# Nanobody design against an acyl-CoA thioesterase

The surface covered by the nanobody on this Pseudomonadota acyl-CoA thioesterase consisted of a largely hydrophobic helix face, with basic residues at one end, and the edge of a neighbouring β-strand. All structures and binding effects described here came from computational prediction rather than measurement.

Target sequence: MPADTNAYGDIFGGWLVSLMDAAAGLIAARRAKGRAVTVAMDGMQFLHPVKVGDEVSVYGEITRVGRTSMTIQVEAWRRLRESEDTCKVTEAVFTFVAIDENGRPRPVGG

Starting nanobody: QVQLQESGGGLVQAGGSLRLSCAASGSSISNAPVGWYRQAPGKQREFVAISLPGASIYAGSVKGRFTISRDNAKNTVYLQMNSLEPEDTAVYYCNVNRDGQEYWGQGTQVTVSA

In silico complex, binder last:
């Protein structure tokens, strides 16, 4: 169980944000064929709580590729443990920048 | 050390389903991130899905069609692929990150005909 639960068994938003960032980071790194770092998270809204035992699914898709940057739409959804009901619990737009071995921005194409 | 074996690929018509399996041996993968990636001819390898304890991560392109799951007793991860499209045609690879090391399977071919 995540260490980020509150007294009522709800998962803290920080854990969920870390999961969404990880998903966006995987997408960005593959597109950039190398290192990419988060530079912005926009429009983050926590729409519904997530409880211990809920199934969490995170979806990510690149919506724009600039010279060094990538914009990725990320959604998190839950399914209640005892039903097939699902709902979106969080969404946000992440911006990643491709970086070189010295940590400086580089073109996404590689 | 972890060894990964993918299976379940094949030829299927558009709209059909396949279930891929990734069986691990050598060490338990029950708490490790395990994922599926795919590579179509002439394209870069792309992220498909990752299973974590308590969560799953998906590429937007497979939302609602693919489901990743685990069977810890069998040390195996599955990818259920429904509503397959010709654009899903690729070699699918299983990947595990364990103790700072990346392990890959040899891949299994999925071909979706129109």
């Amino acid at each position: 169980m995540p260490a980020d639960t509150n007294a009522y068994g709800d998962i803290f938003g920080g854990w969920l944000v870390s999961l969404m960032d990880a998903a966006a980071g995987l997408i960005a790194a593959r597109r950039a064929k190398g290192r990419a770092v988060t530079v912005a998270m926009d429009g983050m809204q926590f729409l519904h709580p997530v409880k211990v035992g809920d199934e969490v699914s995170v979806y990510g898709e690149i919506t724009r590729v600039g010279r060094t940057s990538m914009t990725i739409q990320v959604e998190a959804w839950r399914r209640l443990r005892e039903s097939e009901d699902t709902c979106k619990v969080t969404e946000a737009v992440f911006t990643f920048v491709a970086i070189d071995e010295n940590g400086r921005p580089r073109p996404v194409g590689g | 050390q972890v060894q990964l074996q993918e299976s379940g690929g094949g030829l299927v018509q558009a709209g059909g389903s396949l279930r891929l399996s990734c069986a691990a041996s050598g060490s338990s993968i029950s708490n490790a991130p395990v994922g599926w990636y795919r590579q179509a001819p002439g394209k870069q390898r792309e992220f498909v899905a990752i299973s974590l304890p308590g969560a799953s991560i998906y590429a937007g392109s497979v939302k609602g069609r693919f489901t990743i799951s685990r069977d810890n007793a069998k040390n195996t991860v599955y990818l259920q692929m429904n509503s397959l499209e010709p654009e899903d045609t690729a070699v699918y690879y299983c990947n595990v990150n364990r103790d700072g090391q990346e392990y890959w399977g040899q891949g299994t071919q999925v071909t979706v005909s129109a």

Residues are numbered sequentially along each chain, without an antibody numbering scheme. In the starting model, binder S56, Y58 and G60, in and just after CDR2, made backbone hydrogen bonds to the target strand at V56, V58 and G60. Binder F47, I50, A55 and I57 covered the helix, while Y37 and W104 rested against target R30. This design was the first lead.

1. A55L+Y58T was predicted to be strongly damaging. Binder A55 had touched target W15 and L19, and Y58 had lain across target S57 and Y59. The variant could not be placed reliably on the target. Crowding by the leucine or loss of the aromatic ring could have been responsible, but the trial did not separate them.

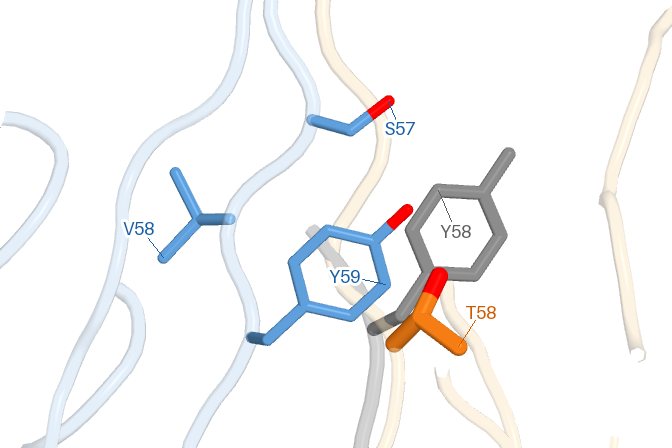
Binder swap Y58T beside target S57, V58 and Y59, with the old side chain in gray, the new one in orange and target residues in blue. Dashes in these pictures mark polar contacts in a single prediction; some don't hold up in repeat predictions, and the text doesn't count them.

2. The prediction for S56T was damaging. Binder S56 had paired through its backbone with target V56 and V58, and no dependable binding mode emerged with threonine. Threonine usually suits strands, so its extra methyl group may simply have lacked room here.

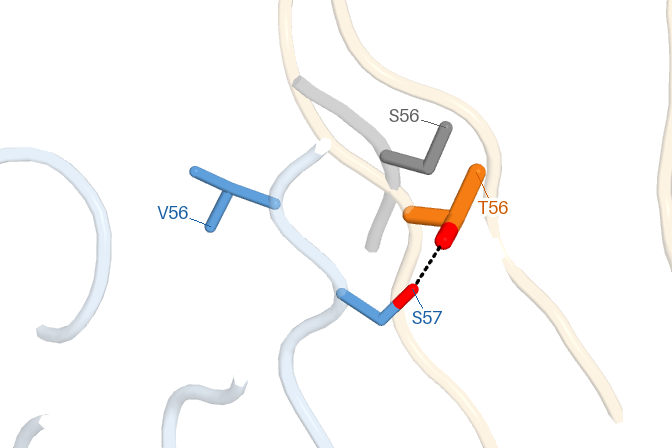
Binder swap S56T beside target V56 and S57.

3. L52I was predicted to be tolerated, with no clear change. Binder L52 had only grazed target L19, whereas isoleucine settled against it. That closer hydrophobic contact brought no evident benefit, and the starting design remained the current lead.

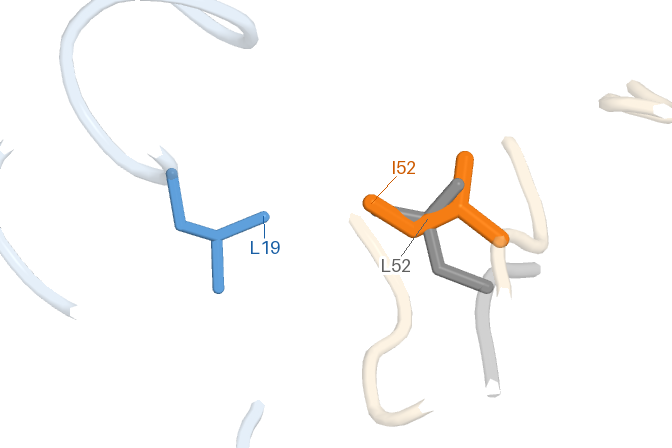
Binder swap L52I with target L19.

4. A59H came out as advantageous in the prediction. Binder A59 had scarcely reached target G60, while histidine extended to target E61. A larger, polar ring plausibly suited this acidic neighbour and covered surface that a methyl group could not. The swap was carried forward.

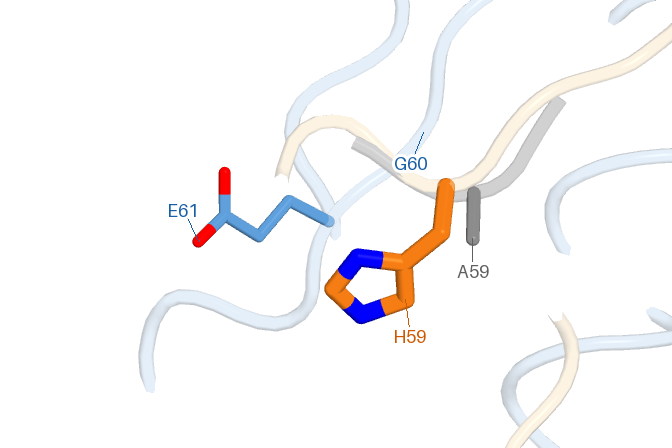
Binder swap A59H near target G60 and E61.

5. In CDR3, N95Q was predicted to be tolerated but neutral. Binder N95 had a marginal contact with target R30, and glutamine kept no consistent contact at all, although binder F47 gained one with target L26. Position 95 seemed to contribute little, and the swap was not kept.

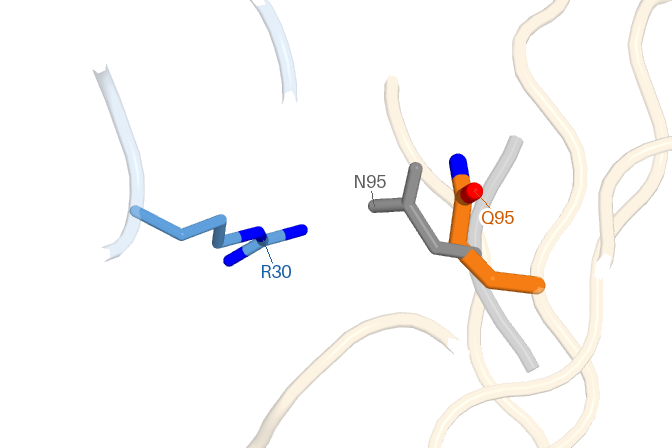
Binder swap N95Q with target R30.

6. S56A was also tolerated, with predicted binding about level with the current lead. Alanine preserved the backbone hydrogen bonds to target V56 and V58. Together with the threonine result, this suggested that smallness mattered more here than a hydroxyl group. Serine stayed.

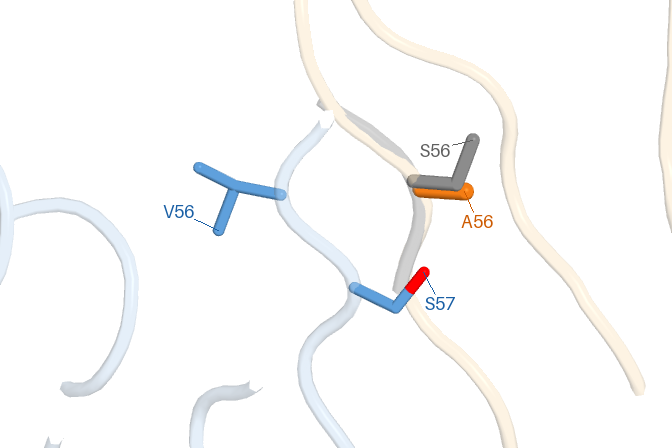
Binder swap S56A beside target V56 and S57.

7. Y58R was predicted to be severely damaging. The binder's tyrosine had covered target S57 and Y59 while its backbone paired with the strand, and the arginine variant yielded no trustworthy complex. A flexible, charged side chain was probably a poor substitute for the flat ring.

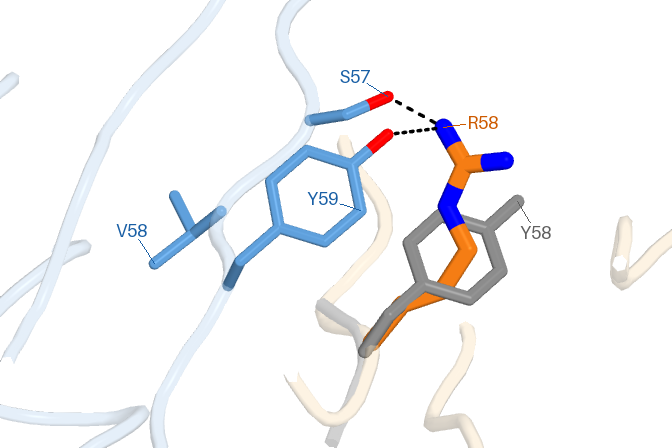
Binder swap Y58R with target S57, V58 and Y59.

8. For I50L, the predicted effect was strongly advantageous. Both side chains contacted target L26, and binder F47 now reached that residue too. Moving the branch point one carbon outward may have improved the hydrophobic fit, since the same F47 contact had appeared without benefit in trial 5. The current lead became I50L+A59H.

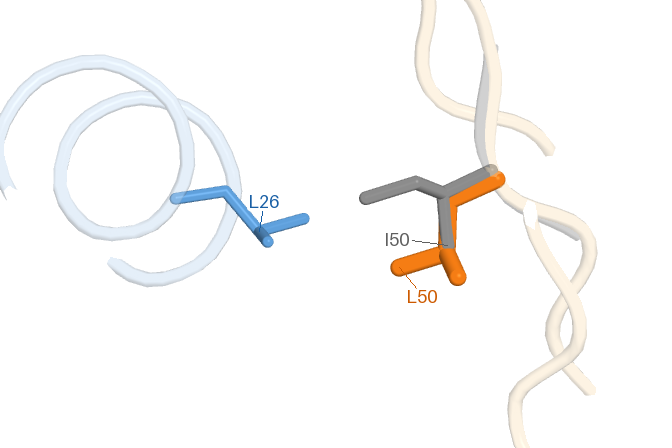
Binder swap I50L with target L26.

9. Y58L was predicted to be damaging. Leucine retained the backbone hydrogen bonds and the contact with target Y59 but lost target S57, and binder L50 no longer met target L26. The broader tyrosine may have helped hold CDR2 against both strand and helix.

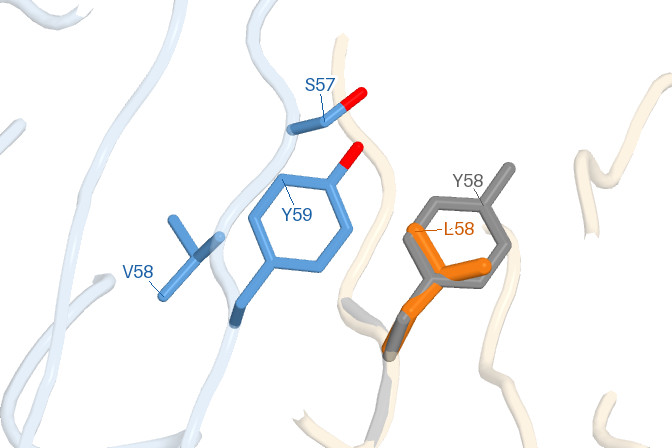
Binder swap Y58L with target S57, V58 and Y59.

10. The reversion H59A was strongly damaging in the prediction. Contact with target E61 gave way to a faint touch on target G60. Also lost were the contacts of binder F47 with target I27 and binder K63 with target W77, along with a salt bridge from binder E102 to target R30. Histidine therefore appeared to steady the wider interface.

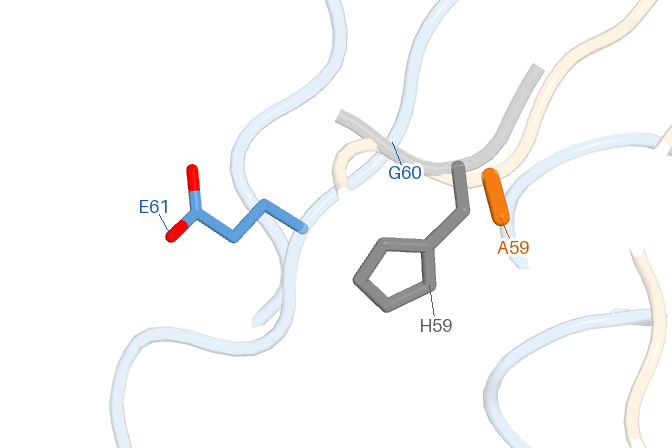
Binder swap H59A near target G60 and E61.

11. L52P+Y58L was predicted to be highly damaging. Proline, like the leucine it replaced, only brushed target L19. Binder L58 again missed target S57, although binder S56 now touched it. The drop exceeded that for Y58L alone, perhaps because proline constrained the loop, but the contacts did not explain the difference.

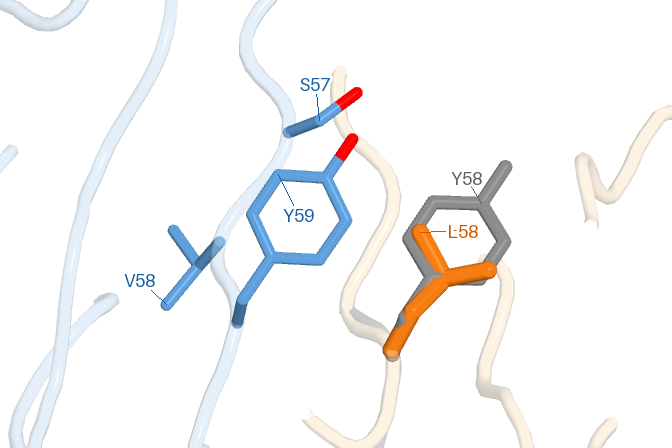
The binder's Y58L swap beside target S57, V58 and Y59.

12. Y58L+E102Y likewise had a strongly damaging predicted effect. Binder L58 kept its strand pairing and its contact with target Y59, while binder L50 again lost target L26. Target R30 lost both its salt bridge to binder E102 and its contact with binder W104, and Y102 found no lasting partner. These losses may have compounded the cost of Y58L.

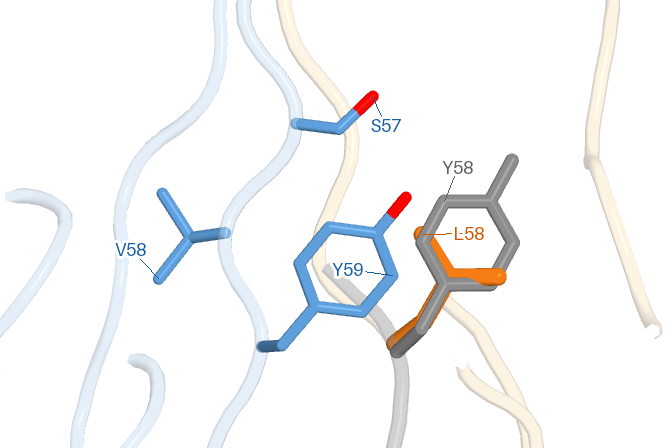
Target S57, V58 and Y59 around binder swap Y58L.

13. I57V+H59Q was predicted to be damaging. The shorter valine kept contact with target A23 but lost L19, and glutamine only skimmed target G60 where histidine had reached E61. Both positions covered less of the target, so neither swap could be blamed alone.

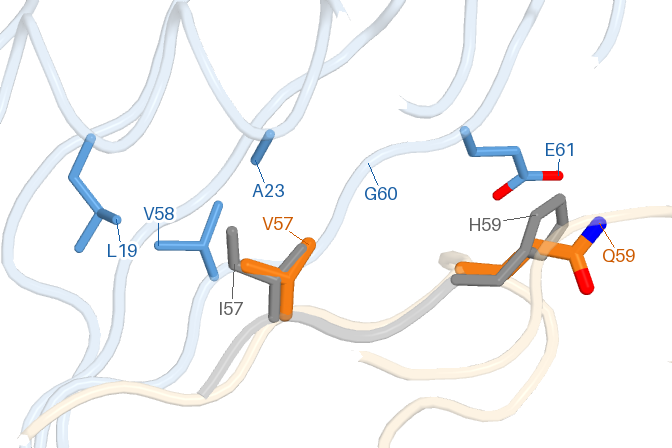
Binder swaps I57V+H59Q with target L19, A23, V58, G60 and E61.

14. Together, A55I+Y58W were predicted to be damaging. Isoleucine touched target W15 as well as L19, while tryptophan kept the backbone pairing and target Y59 but lost S57. New hydrogen bonds joined binder Y37 to target R30 and binder S56 to target S57. These gains did not translate into better predicted binding, possibly because one or both larger side chains fitted poorly.

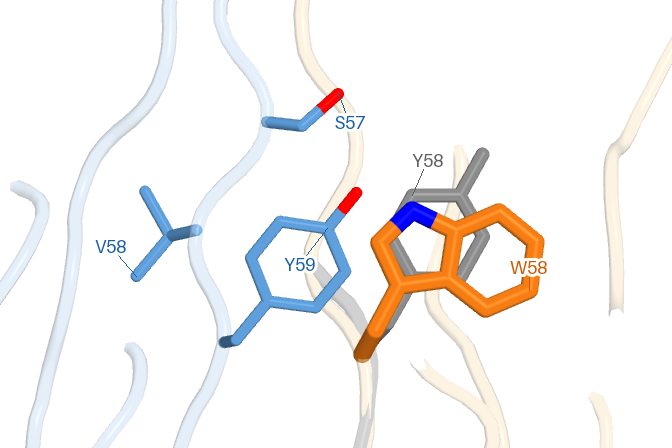
Binder swap Y58W with target S57, V58 and Y59.

15. I57L+E102Y was predicted to be advantageous. Binder I57 had contacted target L19 and A23, whereas leucine met A22, A23 and V58, bridging helix and strand. Y102 made no stable contact in place of the salt bridge, binder W104 lost target R30, and binder H59 shifted from target E61 to I27. A better hydrophobic fit at position 57 was a plausible explanation, though neither swap was tested alone. Both joined the current lead.

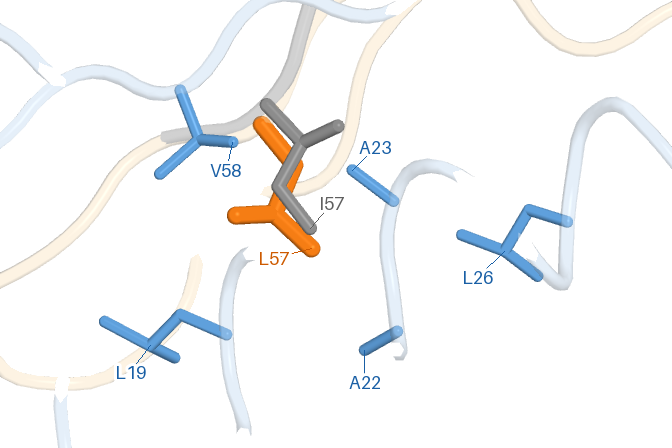
Binder swap I57L among target L19, A22, A23, L26 and V58.

16. H59F was severely damaging by prediction. Binder H59 had rested on target I27, and with phenylalanine the nanobody had no well-defined placement. Despite that hydrophobic neighbour, a ring alone seemed insufficient, and histidine's smaller size or polarity probably mattered.

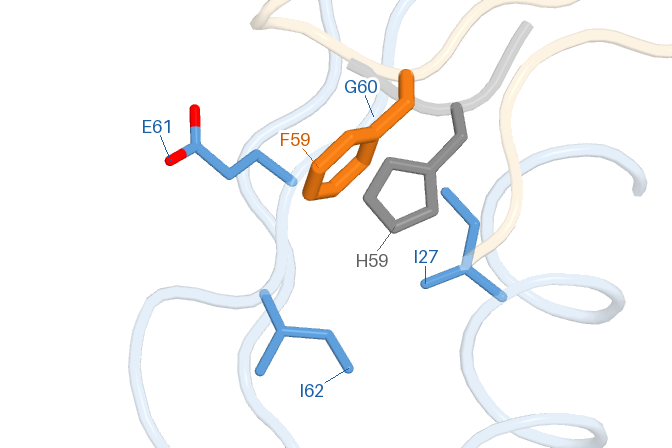
Binder swap H59F near target I27, G60, E61 and I62.

17. L57R was predicted to be strongly damaging. Binder L57 had sat among target A22, A23 and V58, and the variant gave no reliable bound arrangement. This nonpolar site probably offered neither room for arginine nor a partner for its charge.

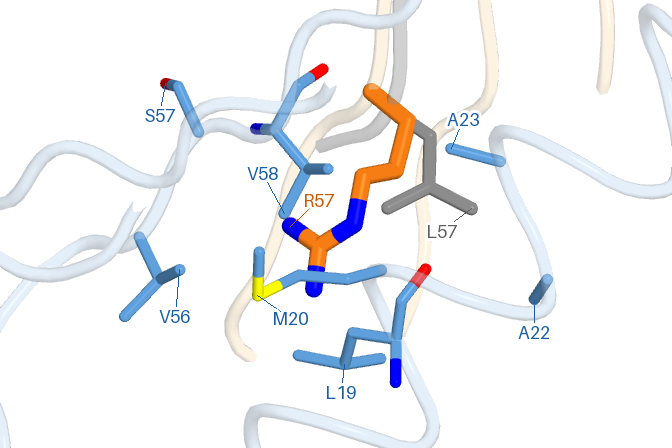
Binder swap L57R, laid onto the earlier design's pose, with target L19, M20, A22, A23, V56, S57 and V58.

The best design overall came from trial 15 and carried I50L+I57L+A59H+E102Y. Its predicted binding was far better than that of the starting nanobody, and its interface was modelled with confidence.

Final nanobody: QVQLQESGGGLVQAGGSLRLSCAASGSSISNAPVGWYRQAPGKQREFVALSLPGASLYHGSVKGRFTISRDNAKNTVYLQMNSLEPEDTAVYYCNVNRDGQYYWGQGTQVTVSA

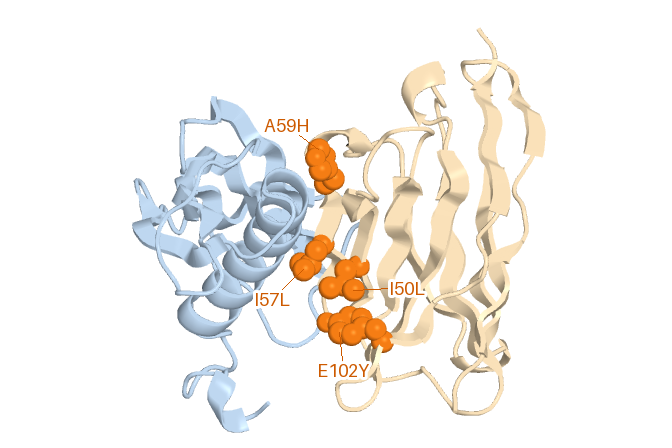
The whole final complex, with the target in pale blue, the binder in pale orange and side chains that differ from the start as orange spheres.

Overall, the predictions favored a binder that paired with the target strand through the backbone at positions 56, 58 and 60 while laying hydrophobic side chains on the helix. They preferred leucine at 50, joining binder F47 against target L26, along with serine or alanine at 56, tyrosine at 58 across target S57 and Y59, and histidine at 59. Leucine at 57 appeared to suit the site between helix and strand, although its benefit was seen only alongside E102Y. Framework residues completed the interface, with binder Y37 and Q44 at the basic end of the helix and binder K63 forming a salt bridge to target E75.

The predictions disfavored threonine at binder position 56, arginine at 57 or 58, leucine at 58, and alanine or phenylalanine at 59. Every variant that replaced Y58 fared worse. Proline at 52, bulkier residues at 55, valine at 57 and glutamine at 59 appeared only in damaging pairs, so the evidence against each was weaker.